Designing a minibinder for a Poseidonibacter UrcA family protein

How do you cover an oily patch of protein when charged side chains stand all around it? That is the problem posed by this largely helical site on a UrcA family protein from Poseidonibacter. Burying its isoleucines, methionine and phenylalanine means approaching arginines, lysines and acids, which give up their water at a cost.

The target sequence, which may be one domain of the protein: MLFILISTSLFASSSNTYKFKKLEEVKTELINKYEIRVEVARLDKFYKRVKVLNRTLHCFKNSRSKREITACKIDENKRIMQLIKKG

The starting binder, 70 residues long: SAEEERKKLSPEERQRLDAFMEEVKKAKEKSPEALEKAAFKGLEEIDAVDDPESAAKMEKAFFAYVKELQ

Folding the sequences together gives this model.
Amino acid sequence: MLFILISTSLFASSSNTYKFKKLEEVKTELINKYEIRVEVARLDKFYKRVKVLNRTLHCFKNSRSKREITACKIDENKRIMQLIKKG
Amino acid sequence: SAEEERKKLSPEERQRLDAFMEEVKKAKEKSPEALEKAAFKGLEEIDAVDDPESAAKMEKAFFAYVKELQ
Repeated sequence: MLFILISTSLFASSSNTYKFKKLEEVKTELINKYEIRVEVARLDKFYKRVKVLNRTLHCFKNSRSKREITACKIDENKRIMQLIKKG
Repeated sequence: SAEEERKKLSPEERQRLDAFMEEVKKAKEKSPEALEKAAFKGLEEIDAVDDPESAAKMEKAFFAYVKELQ
């Protein structure tokens, strides 16, 4: 328990604040990046990829912490492996 | 096809993709678990590409190659 709190404090510590982007800045960058990737995939008619990207995009939009952002990426990785294995 | 998608890439993008695919081919010979780890590593490197259109083209080619390997 204590070492989990220490890890959270490292992300929130004042000495590290200027080294780490704010949650809203991270969300804005990821949302913008993924909106472009979705549109490119849609134009390429890569609809299975569009579905995965849209799921991740919505996950980012609903995220309330950097930890939830990380969970979105982990979920995306699982969906990508399903796409690769199934074709 | 994977080769059609590869030809759409720049020479630099192609070289990077070929390096990723070499690692994936090696991993396939080891185990399904190794293949999964190599594919994730390659995709993470593609996700780091700043240009979203370049990343999308590389990713599409990468998926096509991995699918053909299976």

All structures and binding effects here are predictions rather than measurements, and they may be mistaken.

The binder meets the target with its third and fourth helices. On the third, E36, F40 and L43 cover target N77, I80 and M81, while D47 pairs with target R37. On the fourth, F63 rests among hydrophobic residues and E59 pairs with target R49. Each candidate is made from, and compared with, the parent sequence, meaning the best design so far.

F63->K scores below the parent sequence. The phenylalanine lies against target F46, I80 and I84, and with lysine there the binder has no reliable predicted placement. The likely trouble is a charge pushed into a greasy patch.

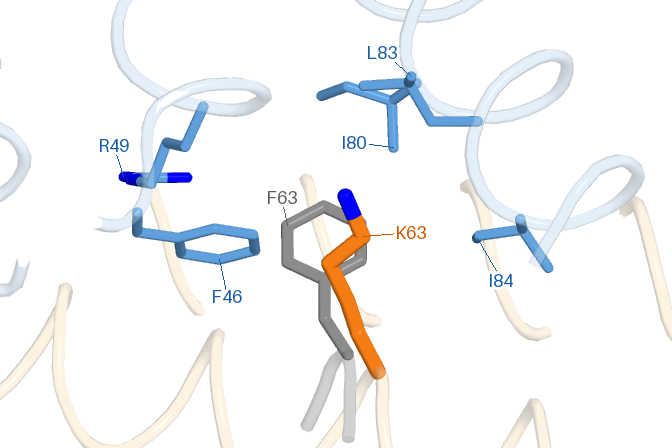
F63->K beside target F46, I80 and I84, with the old side chain in gray, the new one in orange and target residues in blue. The close-ups each come from a single predicted structure, whose polar contacts are dashed; the discussion ignores those that don't recur across predictions.

E36->I + E53->I + F63->Y + V66->E is predicted to be harmful. In the parent sequence, binder E36 touches target M81, E53 touches target V40, and F63 and V66 share target I84. The candidate has no dependable pose. Added polarity around I84 is a plausible cause, but no one mutation can be blamed.

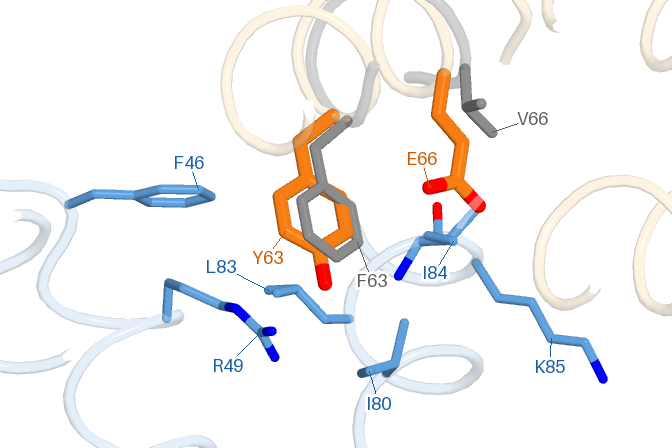
F63->Y + V66->E, laid onto the parent's pose, near target F46, I80 and I84.

On its own, E36->K is predicted to bind more weakly. The glutamate leans on target M81, and reversing its charge leaves the docking uncertain. Repulsion from nearby target K85 could contribute.

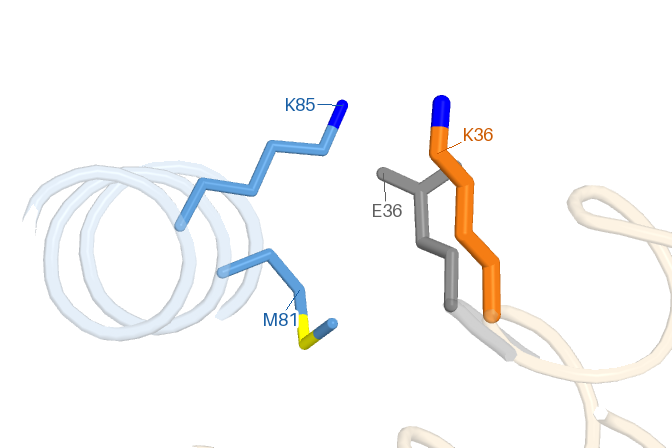
E36->K with target M81 and K85.

A56->G + E59->D + F63->D + Q70->N is predicted to destabilize the complex, and no clear arrangement emerges. Binder A56 and Q70 only graze the target, so suspicion falls on shortening the acid that reaches target R49 and on placing aspartate against target F46, I80 and I84. Glycine may also loosen the helix.

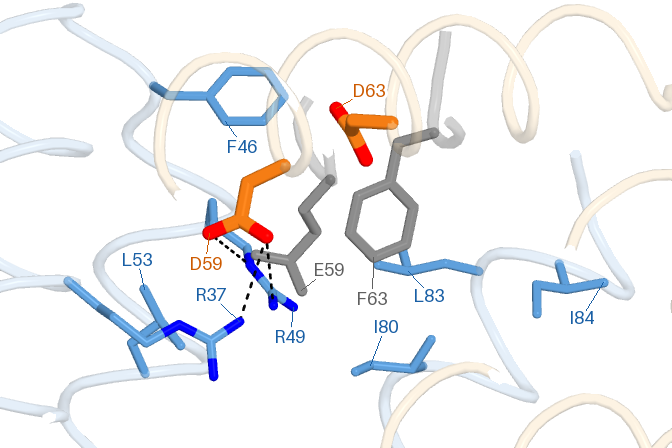
E59->D + F63->D among target F46, R49, I80 and I84.

F40->M + F63->I scores above the parent sequence, and both mutations carry forward. Binder I63 keeps the ring's partners, target F46, I80 and I84, which suggests this patch needs a hydrophobic group but not necessarily an aromatic one. Binder M40 holds target M81 while letting go of N77. Elsewhere, binder D47 gains a salt bridge to target K33 and a hydrogen bond to Y34, and binder K67 meets target L83. Either mutation could be responsible.

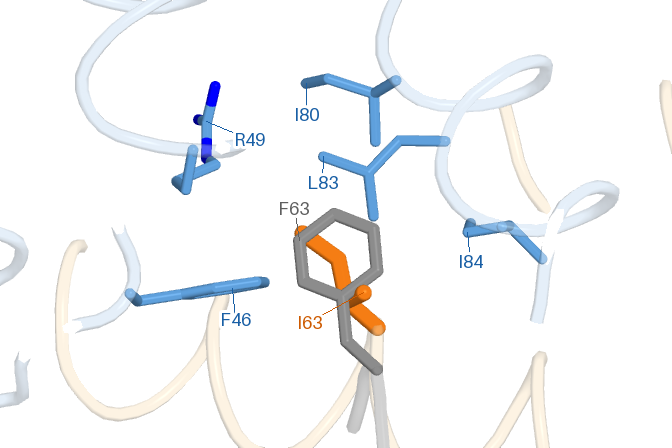
F63->I with target F46, I80, L83 and I84.

D47->P + A56->K is predicted to be severely damaging. Binder D47 sits in a polar network with target K33, Y34, R37 and K73, while A56 rests on target V40. The candidate cannot be placed with confidence. Proline would forfeit the side-chain bonds and strain the helix, and lysine may suit the valine poorly.

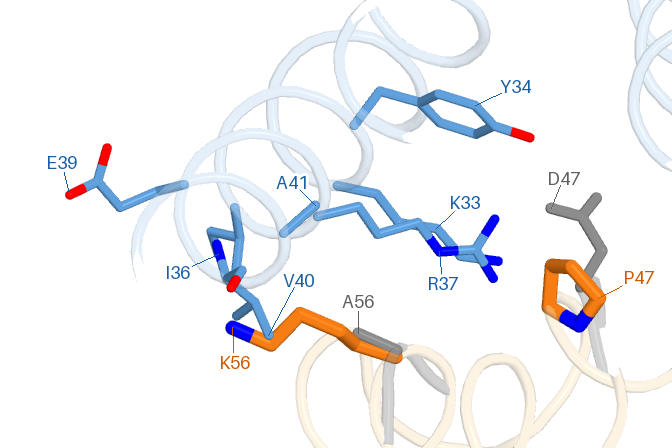
D47->P + A56->K, overlaid on the parent's pose, with target K33, Y34, R37 and V40.

D47->N is predicted to bind much more tightly and becomes the parent sequence. Asparagine gives up the salt bridges to target K33, R37 and K73, but keeps the backbone hydrogen bond with K33 and the bond to Y34, and now hydrogen-bonds to R37. It also removes a negative charge from beside target E76. A neutral amide probably serves this mixed-charge cluster by bonding without that repulsion. Along the helix, binder M40 reaches target K78, and L43 takes over from E36 on target M81.

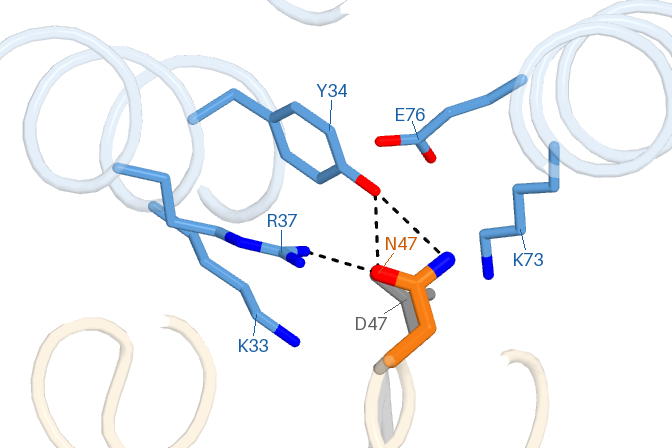
D47->N amid target K33, Y34, R37, K73 and E76.

E44->Y scores far below the parent sequence. Both side chains merely brush target N77 from the third helix, and binder E36 regains its contact with target M81. These contacts do not explain the drop.

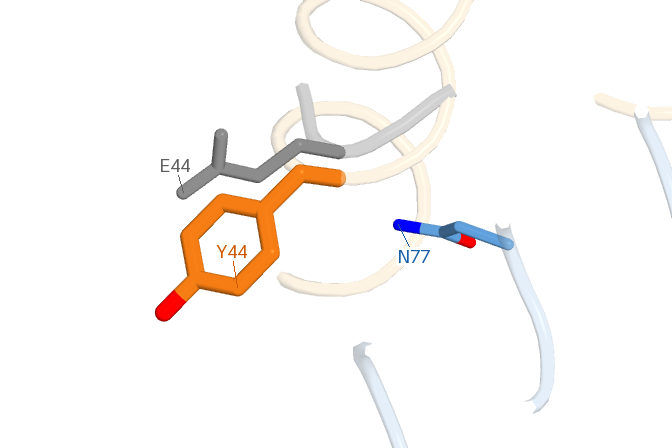
E44->Y next to target N77.

With N47->V, the design is predicted to bind far more weakly. The hydrogen bonds to target K33, Y34 and R37 vanish, and valine hardly reaches the surface. Binder M40 and L43 also lose target K78 and M81, respectively. Neutrality alone seems insufficient at this position, since valine is uncharged too but has no polar group to offer.

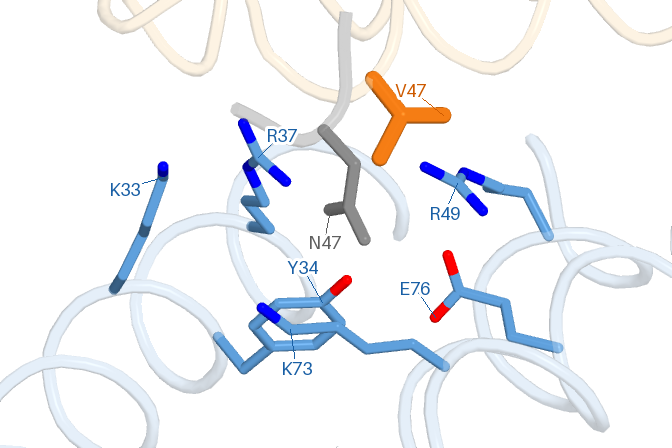
N47->V with target K33, Y34, R37 and E76.

L43->W + E44->R + N47->F + E59->T is predicted to be very harmful, and yields no trustworthy pose. It removes the binder's amide at 47 and the acid that pairs with target R37 and R49, while putting a bulky ring where leucine fits against target I80 and M81. Any of these might account for the loss.

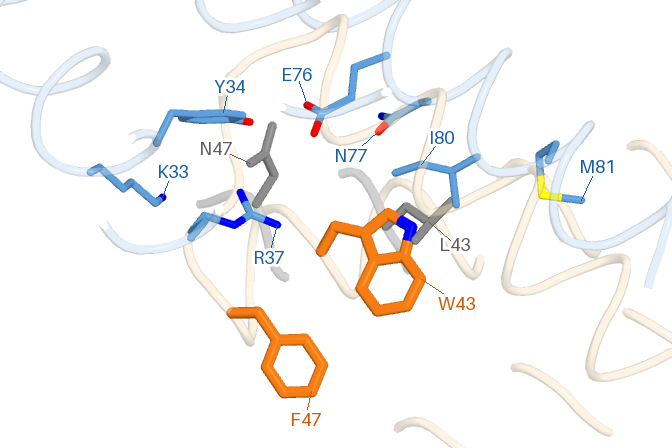
L43->W + N47->F, superimposed on the parent's pose, near target Y34, R37, I80 and M81.

A56->H is predicted to stabilize the complex, and it is kept. From the fourth helix, alanine reaches only target V40. Histidine spreads across target V40, A41, D44 and F46 and hydrogen-bonds to D44, so its polar ring appears to fill unused space while satisfying an acid. Binder N47 and V49 also gain backbone hydrogen bonds with target R37, which loses its salt bridge to binder E59.

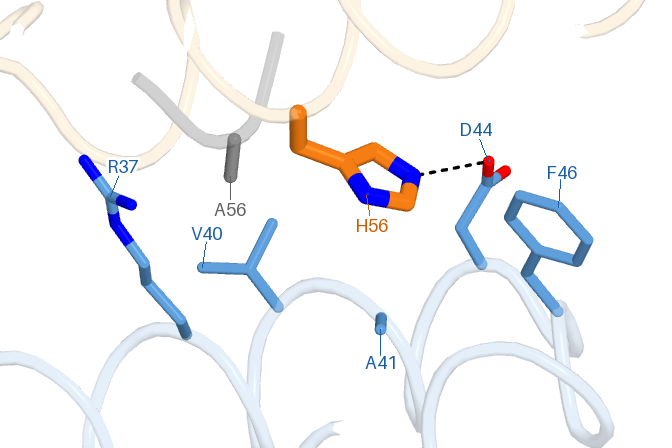
A56->H facing target V40, A41, D44 and F46.

L43->I scores about level with the parent sequence, which stays in place. Isoleucine retains target I80 but loses M81. Nearby polar contacts reshuffle, with binder N47 losing target Y34 and gaining target R49, so gains and losses may roughly cancel.

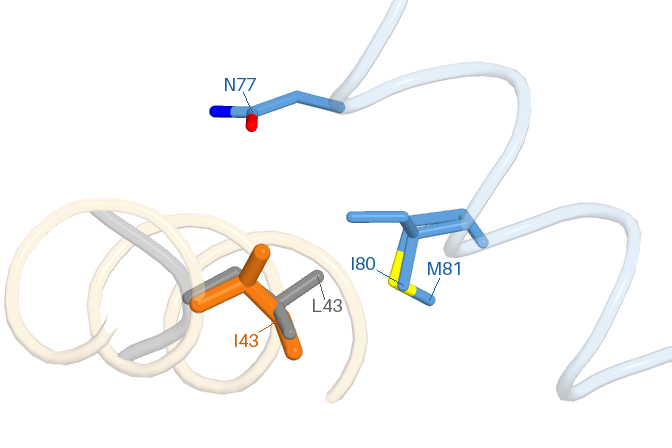
L43->I beside target N77, I80 and M81.

E44->Y, now tried with H56 present, is predicted to be harmless, though it brings no gain and is not kept. Tyrosine again only skims target N77. Binder D50 picks up target K33 and H56 picks up target R49, while N47 loses its backbone bond with K33. The same mutation can evidently fare differently in a different parent sequence.

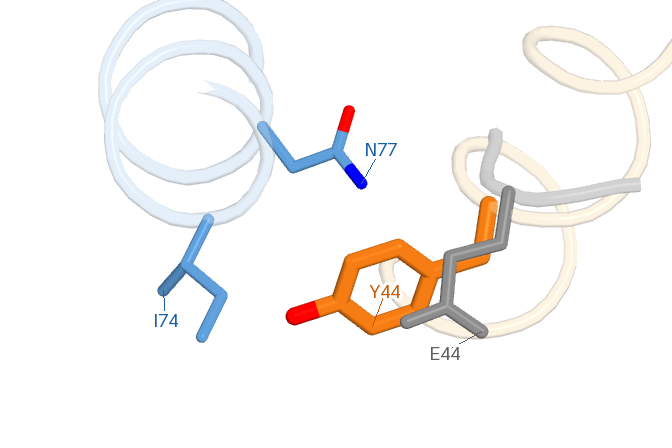
E44->Y with target I74 and N77.

F20->L + V24->A + K30->E + M58->L scores below the parent sequence. None of these binder positions, on the second and fourth helices, touches the target consistently before or after. Binder E36 and Q70 actually gain contacts, so the interface offers no explanation. Smaller side chains may weaken the binder's own core.

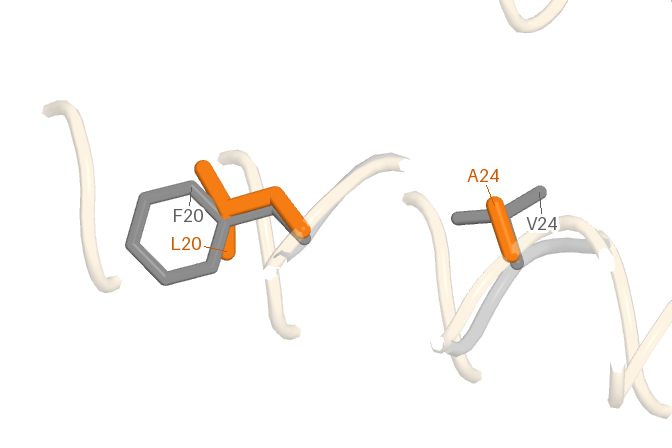
F20->L + V24->A, with no target residue close enough to draw.

I46->M + E53->R is predicted to be tolerated, with essentially no change, and the parent sequence stands. Binder position 46 loses a faint touch on target R37, and arginine only grazes target I36 and V40 where glutamate sat against V40. Binder V49 switches its backbone bond from target R37 to K33. Neither original side chain looks essential.

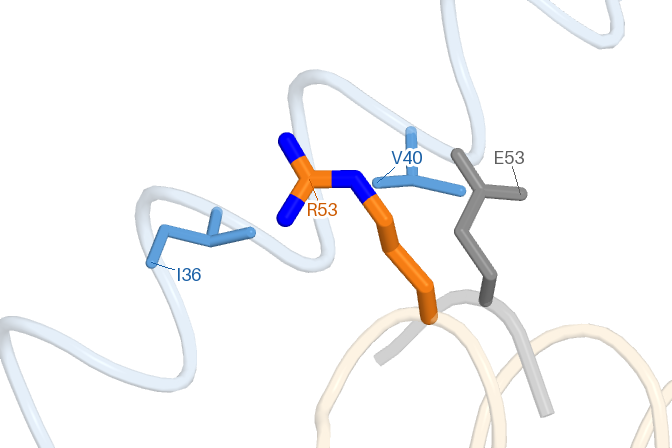
E53->R near target I36 and V40.

K25->R + V49->I + M58->I + Y65->L is predicted to be advantageous, and the whole set is adopted. Binder loop residue 49 keeps its backbone hydrogen bond with target R37, and the other mutated positions make no lasting target contact. Binder Q70 gains a hydrogen bond to the backbone of target I84, but that bond also appears in a lower-scoring candidate. Better internal packing is possible, though the contacts leave the cause open.

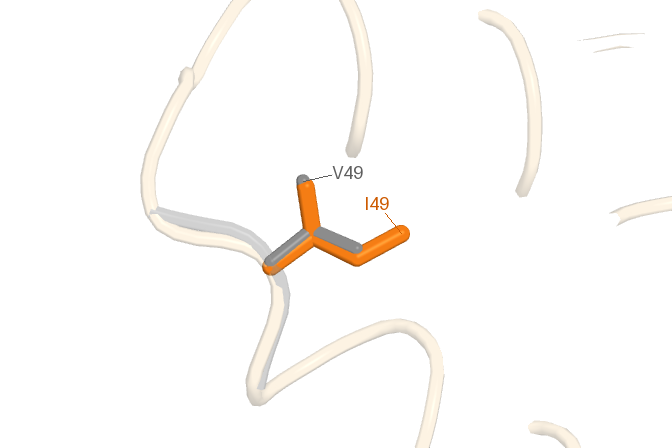
V49->I, with no target residue near enough to show.

E59->K is predicted to destabilize the complex sharply. The glutamate's salt bridge with target R49 gives way to two neighboring positive charges. Lysine does find target E76, but binder N47 loses hydrogen bonds to target K33, Y34 and R37 and turns toward N77. The new ion pair apparently cannot repay the repulsion and the disturbed network.

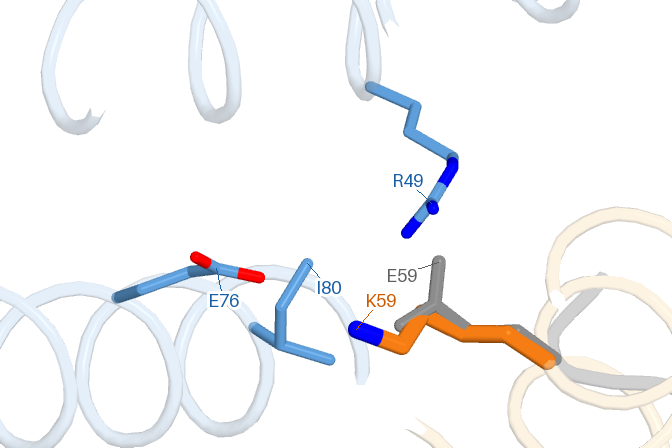
E59->K with target R49, E76 and I80.

E44->K + P52->Y scores far below the parent sequence. Tyrosine keeps the proline's contact with target I36 and adds K33, while lysine loses the slight touch on target N77. Meanwhile, binder M40 comes off target N77 and K78, and L43 comes off target M81. The larger ring may lever the third helix away, although the charge reversal could equally be at fault.

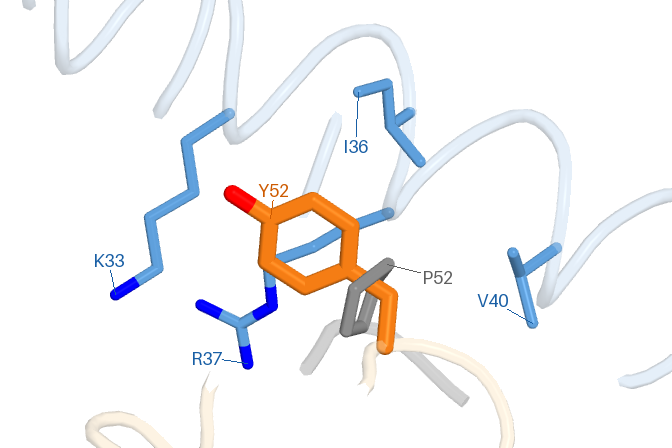
P52->Y alongside target K33, I36, R37 and V40.

The best design overall carries K25->R + F40->M + D47->N + V49->I + A56->H + M58->I + F63->I + Y65->L, and it is predicted to bind much more tightly than the starting binder.

Its sequence: SAEEERKKLSPEERQRLDAFMEEVRKAKEKSPEALEKAAMKGLEEINAIDDPESAHKIEKAFIALVKELQ

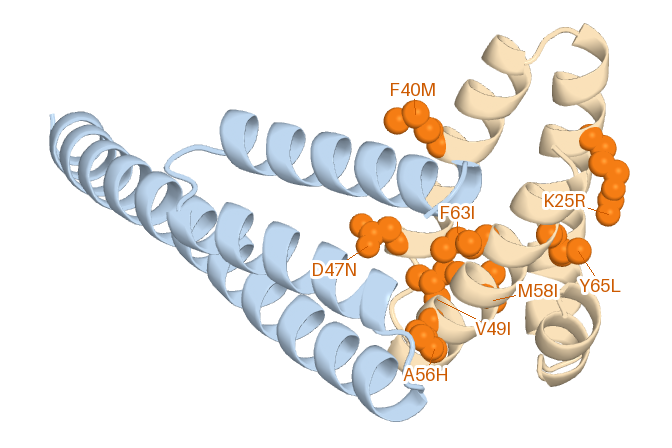
The final complex, with the target in pale blue, the binder in pale orange and the side chains that differ from the start as orange spheres.

For this target, the predictions favor a hydrophobic cover over F46, I80, M81 and I84. The binder supplies it with methionine at 40, leucine or isoleucine at 43, isoleucine at 63 and valine at 66. Beside that cover they favor closely matched polar groups: a neutral amide at binder 47 for target K33, Y34 and R37, a histidine at 56 to lie across target V40 and F46 and bond to D44, and a glutamate at 59 for target R49. Binder positions 46 and 53 look more forgiving.

The predictions argue against a charge at binder 63, a nonpolar side chain at 47, and lysine at 59 or 36, where it faces positive target residues. They also counsel care with changes at 44, bulk at 52 and smaller side chains away from the interface, although those warnings depend on the parent sequence or come from mutations made together.